The starting design is a 92-residue minibinder that rests its first two helices, and the loop between them, against strands and loops of UPF0178 protein SE_0451 from Staphylococcus epidermidis. None of these binders has been made or tested; structures and binding effects alike are computed.

Target: MKTNVIIDGDACPVVNSVIELTKGTGIFVTILRSFSHFSQQIQPEHVKIVYVDDGPDAVDYKIVELASNNDIVITQDYGLASLLIDKVHTVMHHKGNIYHSNNIQSLLDQRYLNAQIRRRGGRHKGPPPFTTEDRLKFEHAFRKIINQI

Starting design: SRIERLTDNYLGAFGGLKKKKTRERLADHMKDLFKQLTADELAYFRTELKAFKPRMARENAASGGDPEDAAAQQRQLQSLYDSVTRQERLAQ

The predicted pose of the binder on its target:
Amino acid sequence: MKTNVIIDGDACPVVNSVIELTKGTGIFVTILRSFSHFSQQIQPEHVKIVYVDDGPDAVDYKIVELASNNDIVITQDYGLASLLIDKVHTVMHHKGNIYHSNNIQSLLDQRYLNAQIRRRGGRHKGPPPFTTEDRLKFEHAFRKIINQI
Amino acid sequence: SRIERLTDNYLGAFGGLKKKKTRERLADHMKDLFKQLTADELAYFRTELKAFKPRMARENAASGGDPEDAAAQQRQLQSLYDSVTRQERLAQ
């Protein structure tokens, strides 16, 4: 059975990490993109891009349609993650946290708390930028998951 | 090879798009690409496009989708086939 890593590609910062860590492993990568991000760039043989029409739910709907029980899904969308937890092998955030039915609420609470702290700090800046530390955390977590398969 | 992967990328994208206008925009990208390809590359793309068109027709029939959109899709694919064939002649 083939494992496929499915990525919500519109704003995912770890696509290259996934491509590199899966190369030569027998694991395939499917990257979902809205057509507004169409690119002629050639991908490695284990990677394919699936394009969907622009629209708020088109990527999410396509991921749910494609995903199977051996797959790993990478998403920052709490709602999409909750739909997939019982359908796929693993759902994880691009910062390395793994979604479970027993921790979805605490991940949502952590996002809410972080937003409240930022408001009280007197700055109106959005989410913090994706850092090298964030990437390393994701890569360590992802490497553990693919080694267990 | 480069042309095999380009062809797969473009035809795969076309097959995944459900809106006629988005497929038209992609078709325009393909017609611009054809102007940059060699005669051998155009022949490869033409051959793959020739096989792709009836495959999409079979998939549309099996899915029970909108017949009007399926017909538009086939007309768009025929237009692309005519374009790649014309560019192939110009490139020889």

On binder helix 1, R5 and L6 lean on target I42, N9 hydrogen-bonds to the backbone of target S39, Y10 meets target F38 and Q40, and A13 touches target Y51. In the binder's loop, L17 lies against target F35, V52 and D53, while the backbones of K18 and K19 hydrogen-bond to that aspartate. On helix 2, T22, R25 and L26 gather around target F35. Residues belong to the binder unless marked as the target's.

## L6->Q + G12->S + K19->S

Is it true, as my colleague thinks, that L6->Q + G12->S + K19->S binds more poorly than the starting design?

Yes, predicted binding is weaker. L6 covers target I42 and K19 lies against target D53, while G12 has no lasting contact. The mutant has no reliable placement, so the loss cannot be traced to one mutation.

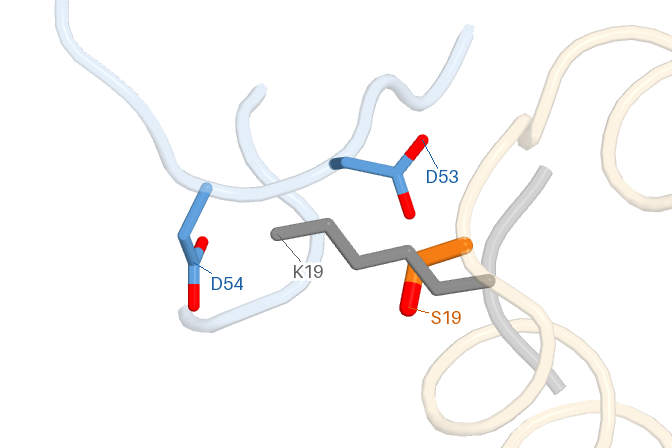
K19->S near target D53 and D54, with the old side chain gray, the new one orange and target residues blue. Here and below, any dashes link polar atoms that lie close in one sampled model; the text follows the consensus of the predictions, so the two can differ.

## L17->E

Could you check whether L17->E gives the target a stronger partner than the parent, the best design so far?

No, it is predicted to be a weaker one. Leucine nestles against target F35, V52 and D53, whereas the glutamate mutant finds no convincing position. A carboxylate probably suits neither the nonpolar neighbors nor the acidic one.

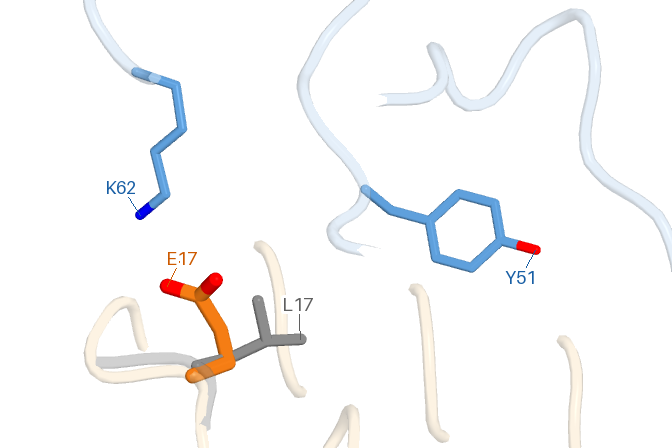
L17->E with target Y51 and K62, the parent overlaid on the mutant's pose.

## R2->W + N9->S + K18->Y

What's the likely effect of R2->W + N9->S + K18->Y?

A loss in predicted binding, with the new contacts uncertain. In the parent, R2 only grazes target I42, and K18 binds through its backbone. Serine may be too short to keep N9's hydrogen bond to target S39, though either new aromatic could also contribute.

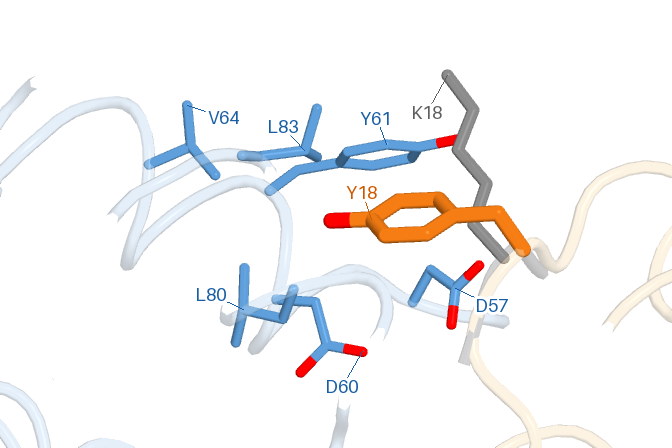
K18->Y with target D57, D60, Y61 and V64, the parent overlaid on the mutant's pose.

## N9->H

My colleague expects N9->H to bind more poorly than the parent. Do you agree?

No, it is predicted to bind more strongly. Histidine keeps the hydrogen bond from helix 1 to the backbone of target S39 and adds packing against target F38, I42, I49 and Y51. Its flat, polar ring appears to fill a largely hydrophobic hollow while still satisfying the backbone, outweighing Y10's lost packing against target Q40. This mutant becomes the parent.

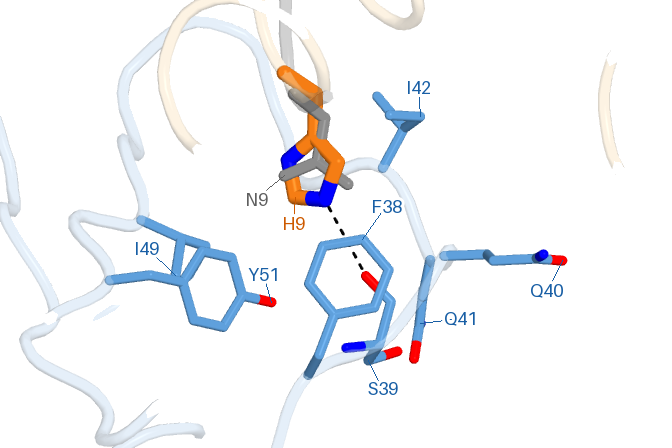
N9->H among target F38, S39, I42, I49 and Y51.

## K19->E

Would K19->E give the target a stronger partner?

No, the prediction is an equivalent one, and the parent stays. This loop position keeps its backbone hydrogen bond and packing with target D53, and Y10 again rests on target Q40. Glutamate brings like charges close, but the backbone interaction seems to matter more than the charge.

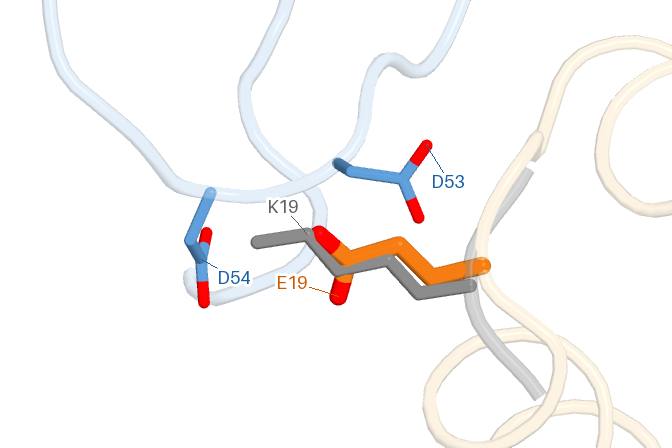
K19->E beside target D53 and D54.

## K19->E + M56->R + A72->V

What should we expect from K19->E + M56->R + A72->V?

A slight predicted gain, and all three mutations are carried forward. E19 meets target D53 as it does when introduced alone, which suggests the gain involves the other two. Yet neither loop position 56 nor position 72 on helix 5 holds a steady target contact, before or after, so the contacts leave it unexplained.

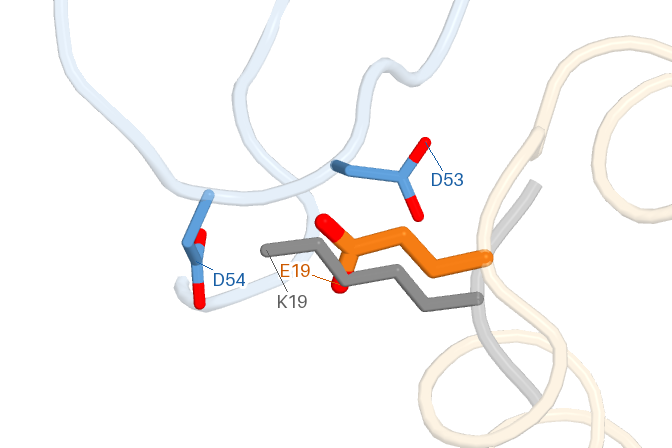
K19->E in the triple mutant, with target D53 and D54.

## H9->F

Is my colleague correct that H9->F binds more poorly than the parent?

Yes, predicted binding falls sharply, and no dependable pose remains. Phenylalanine offers a ring to target F38, I42 and Y51, but its side chain cannot hydrogen-bond to target S39 as asparagine and histidine do. The hollow probably needs that polar link as well as packing.

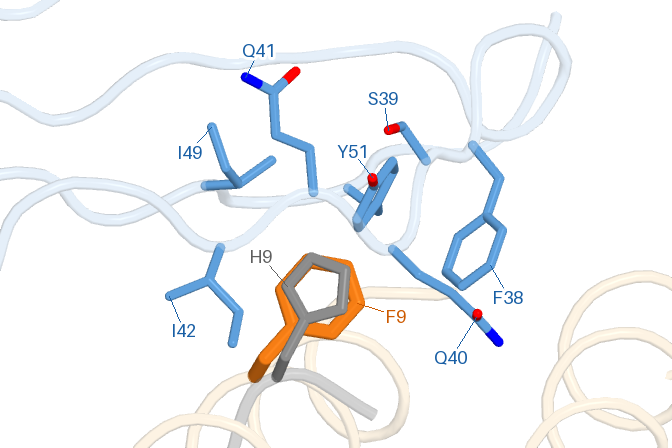
H9->F among target F38, S39, I42, I49 and Y51.

## T22->N

If you have time, could you check whether T22->N makes a stronger partner?

No, it is modelled as a weaker one. Both residues touch target F35 and hydrogen-bond to target D53 from helix 2. Elsewhere, a salt bridge that the parent's R25 makes with target D54 disappears, as does Y10's hydrogen bond to target Q40. New contacts from R5 to target E45 and from H29 to target Q40 apparently do not compensate. Threonine's compact branch may seat the helix better.

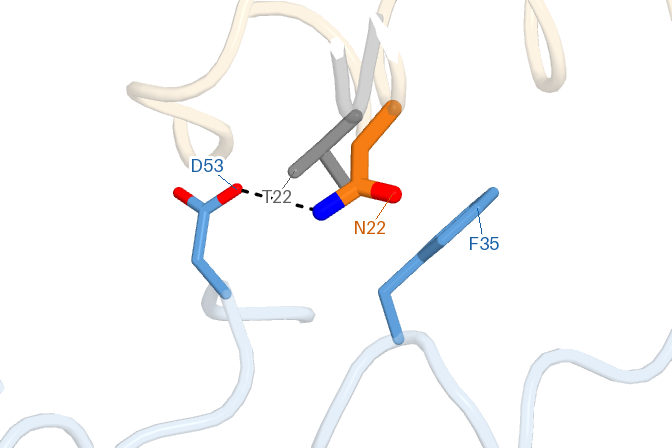
T22->N beside target F35 and D53.

## H9->T + G16->T + E19->H

What's the likely effect of H9->T + G16->T + E19->H?

Binding is expected to weaken. T9 retains only target Y51 among histidine's partners, and R5 and L6 both leave target I42. H19 still touches target D53 but loses the backbone hydrogen bond. Meanwhile T16, replacing a glycine that just brushes target Y51, reaches target V52 and K62, and D8 pairs with target K48. The binder seems to shift, trading central contacts for less useful ones.

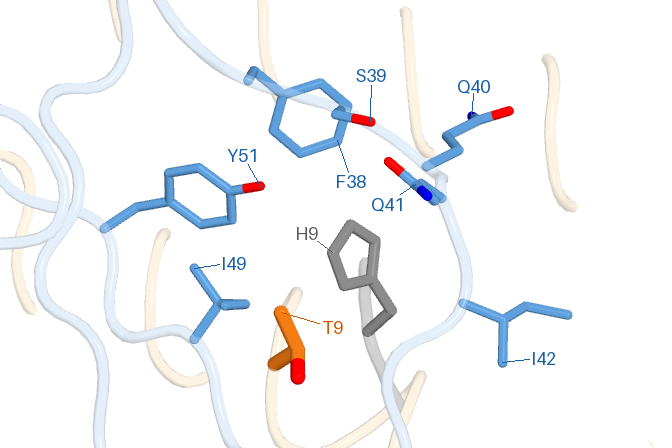
H9->T among target F38, S39, I42, I49 and Y51.

## R5->A + Y10->F + A13->Y

My colleague thinks R5->A + Y10->F + A13->Y weakens binding. What is your opinion?

The prediction agrees, by a wide margin, and the mutant cannot be placed reliably. Alanine removes most of the side chain that meets target I42, phenylalanine lacks Y10's hydroxyl for bonding to target Q40, and tyrosine may crowd target Y51 where A13 fits. Any of these helix 1 changes could be responsible.

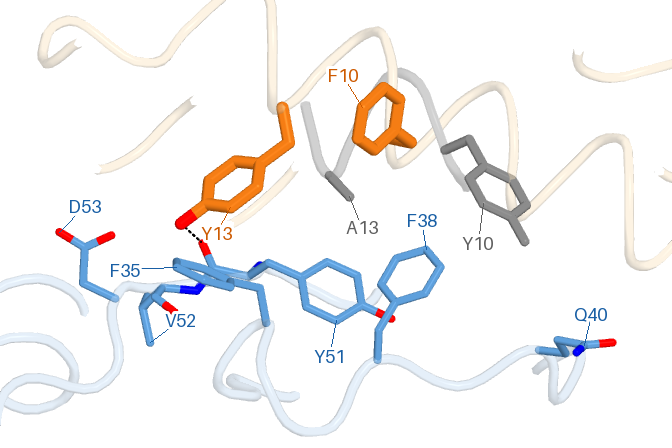
A13->Y + Y10->F with target F35, F38, Q40 and Y51.

## R5->Q + E19->S + E68->D

Does R5->Q + E19->S + E68->D give the target a stronger partner?

No, computed binding is weaker. Q5 still meets target I42, and position 68 stays off the interface. S19 keeps the backbone hydrogen bond to target D53 but gives up the packing, and R25 loses its salt bridge to target D54. A looser hold on this acidic pair is a plausible cause.

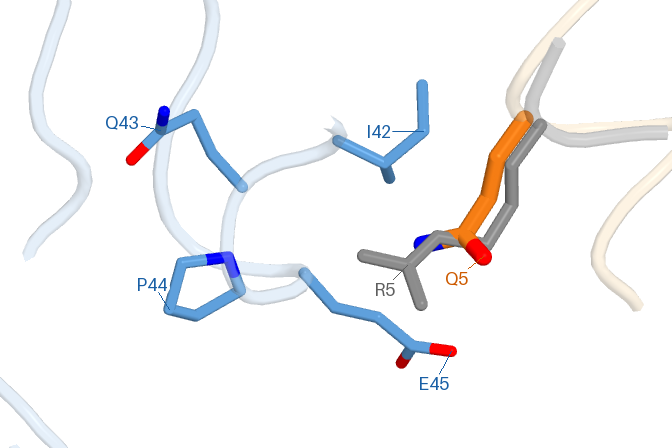
R5->Q beside target I42, Q43, P44 and E45.

## M30->F + A70->G + R86->A

How is M30->F + A70->G + R86->A likely to affect binding?

A gain is predicted, and this mutant becomes the parent. Position 30 on helix 2 and positions 70 and 86 on helix 5 have no lasting target contact in either form, and Y10 even loses its hydrogen bond to target Q40. The contacts do not explain the gain; an effect on the binder's own fold is possible.

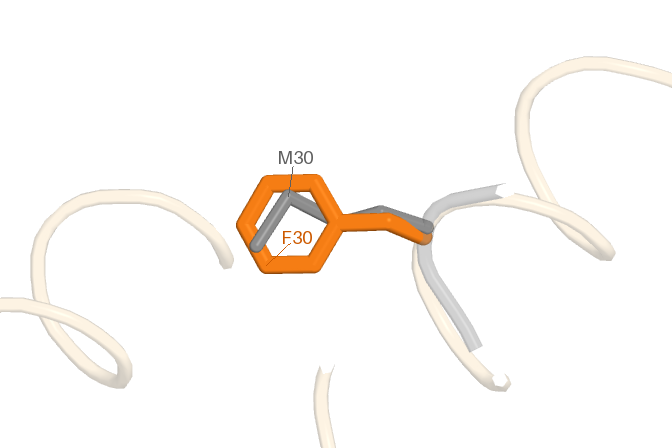
M30->F, with no target residue near enough to draw.

## L6->I

Is it true, as my colleague suspects, that L6->I binds more poorly?

No, predicted binding is comparable, and L6 stays. Either isomer covers target I42, which suggests some tolerance in the shape of this nonpolar contact. R5 gains a hydrogen bond to the backbone of target Q43, while Y10 slips off target Q40.

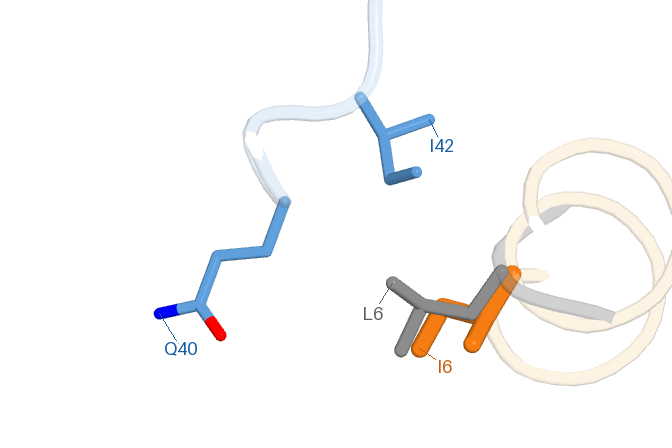
L6->I beside target Q40 and I42.

## E19->H

Could you check whether E19->H makes a stronger partner than the parent?

No, it is modelled as equivalent, so E19 stays. Histidine preserves both the backbone hydrogen bond and the packing with target D53, and Y10 recovers its hydrogen bond to target Q40. With lysine, glutamate and histidine behaving alike, charge appears unimportant here.

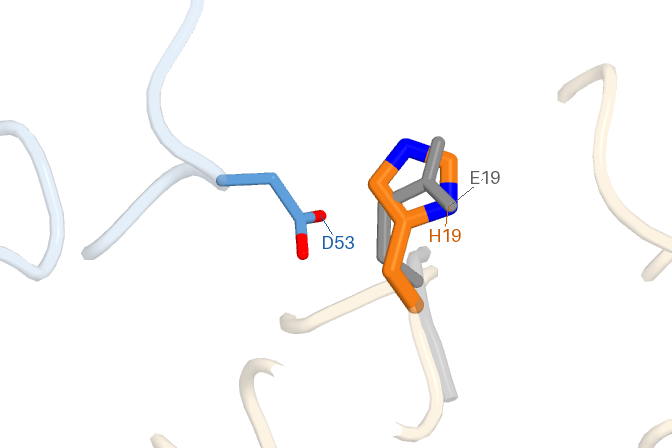
E19->H beside target D53.

## L6->I + H9->W + L17->N

What's the likely effect of L6->I + H9->W + L17->N?

A large predicted loss, with no trustworthy pose. Since L6->I is neutral alone, suspicion falls on the others. Tryptophan may be too big for histidine's hollow, and asparagine puts a polar amide where leucine covers target F35, Y51 and V52.

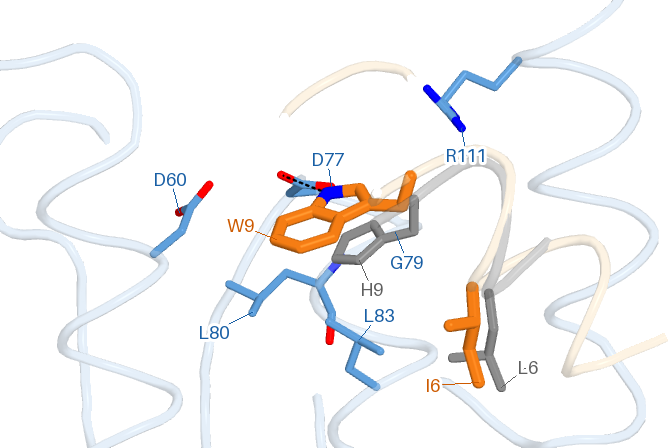
H9->W + L6->I with target D60, D77, L80, L83 and R111, the parent overlaid on the mutant's pose.

## L6->Q + E19->S + R25->K

My colleague believes L6->Q + E19->S + R25->K binds more poorly than the parent. Is that so?

Yes, according to the prediction. Q6 still touches target I42, but S19 loses its packing against target D53. K25 stays against target F35 without arginine's salt bridge to target D54, so positive charge alone may not suffice. New backbone hydrogen bonds from A62 and S63 to target Y61 apparently fail to make up the difference.

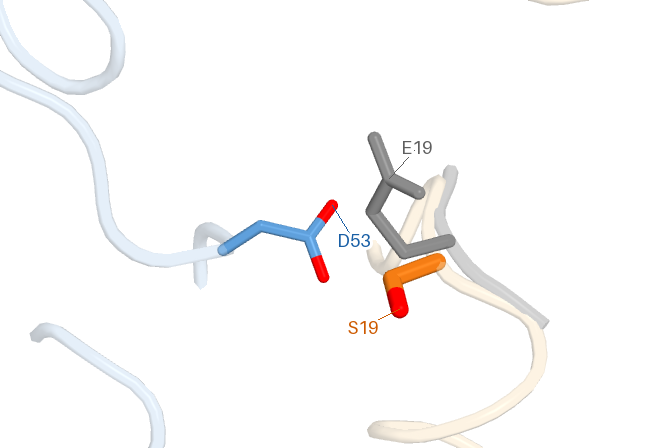
E19->S beside target D53.

## R2->F + R25->I + L26->V

Would R2->F + R25->I + L26->V give the target a stronger partner?

No, a far weaker one is predicted, and its position is uncertain. R2 has no steady contact to lose, which points tentatively to helix 2. There, isoleucine cannot form R25's salt bridge with target D54, and valine has less reach than L26 toward target F35 and F38.

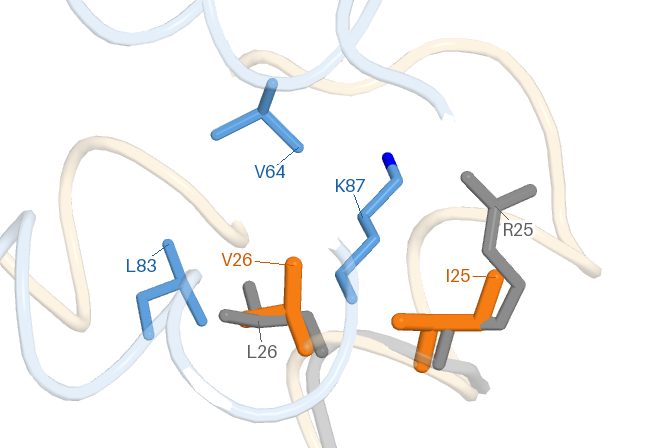
L26->V + R25->I with target V64, L83 and K87, the parent overlaid on the mutant's pose.

## L17->V + R25->K + L26->F

What should we expect from L17->V + R25->K + L26->F?

A steep fall in predicted binding, with no settled arrangement on the target. All three parent residues touch target F35. Shortening one, removing another's flat guanidinium group and enlarging the third probably spoils the fit around that ring, though their shares cannot be separated.

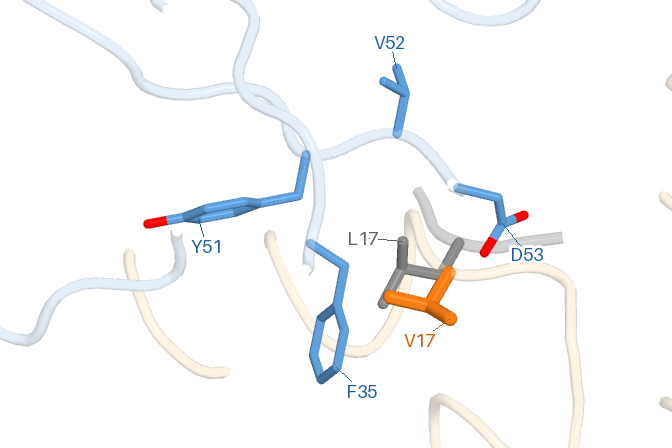
L17->V among target F35, Y51, V52 and D53.

## The resulting design

The best design carries N9->H + K19->E + M30->F + M56->R + A70->G + A72->V + R86->A. Its predicted binding is far better than the starting design's, with moderate confidence in the modelled interface.

Final design: SRIERLTDHYLGAFGGLKEKKTRERLADHFKDLFKQLTADELAYFRTELKAFKPRRARENAASGGDPEDGAVQQRQLQSLYDSVTAQERLAQ

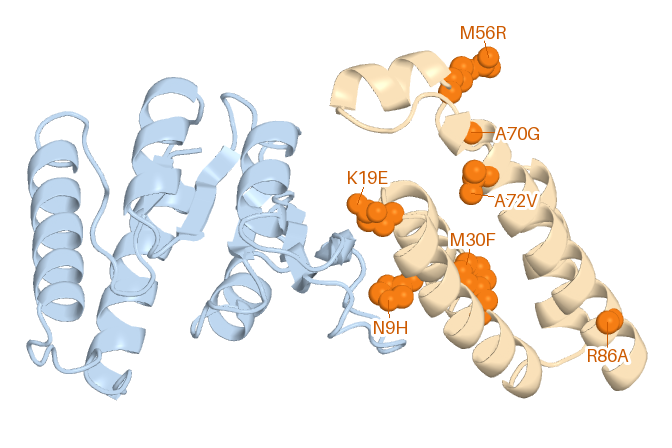
The whole final complex, with the target pale blue, the binder pale orange and side chains that differ from the start as orange spheres.

On helix 1, the predictions most clearly favor histidine at position 9, where it packs among target F38, I42, I49 and Y51 while hydrogen-bonding to the backbone of target S39. Leucine or isoleucine serves at position 6. Around target F35, they favor nonpolar L17 and compact, hydrogen-bonding T22. Evidence from combined mutations also supports keeping R25 for target D54, L26 for target F35 and F38, and R5, Y10 and a small A13. Position 19 accepts lysine, glutamate or histidine, with the loop backbone holding target D53.

The predictions argue against phenylalanine at position 9, glutamate at 17 and asparagine at 22. Less certainly, since these appear only in combinations, they also disfavor very small or very large residues at 9, serine at 19, and reshaping the side chains that surround target F35.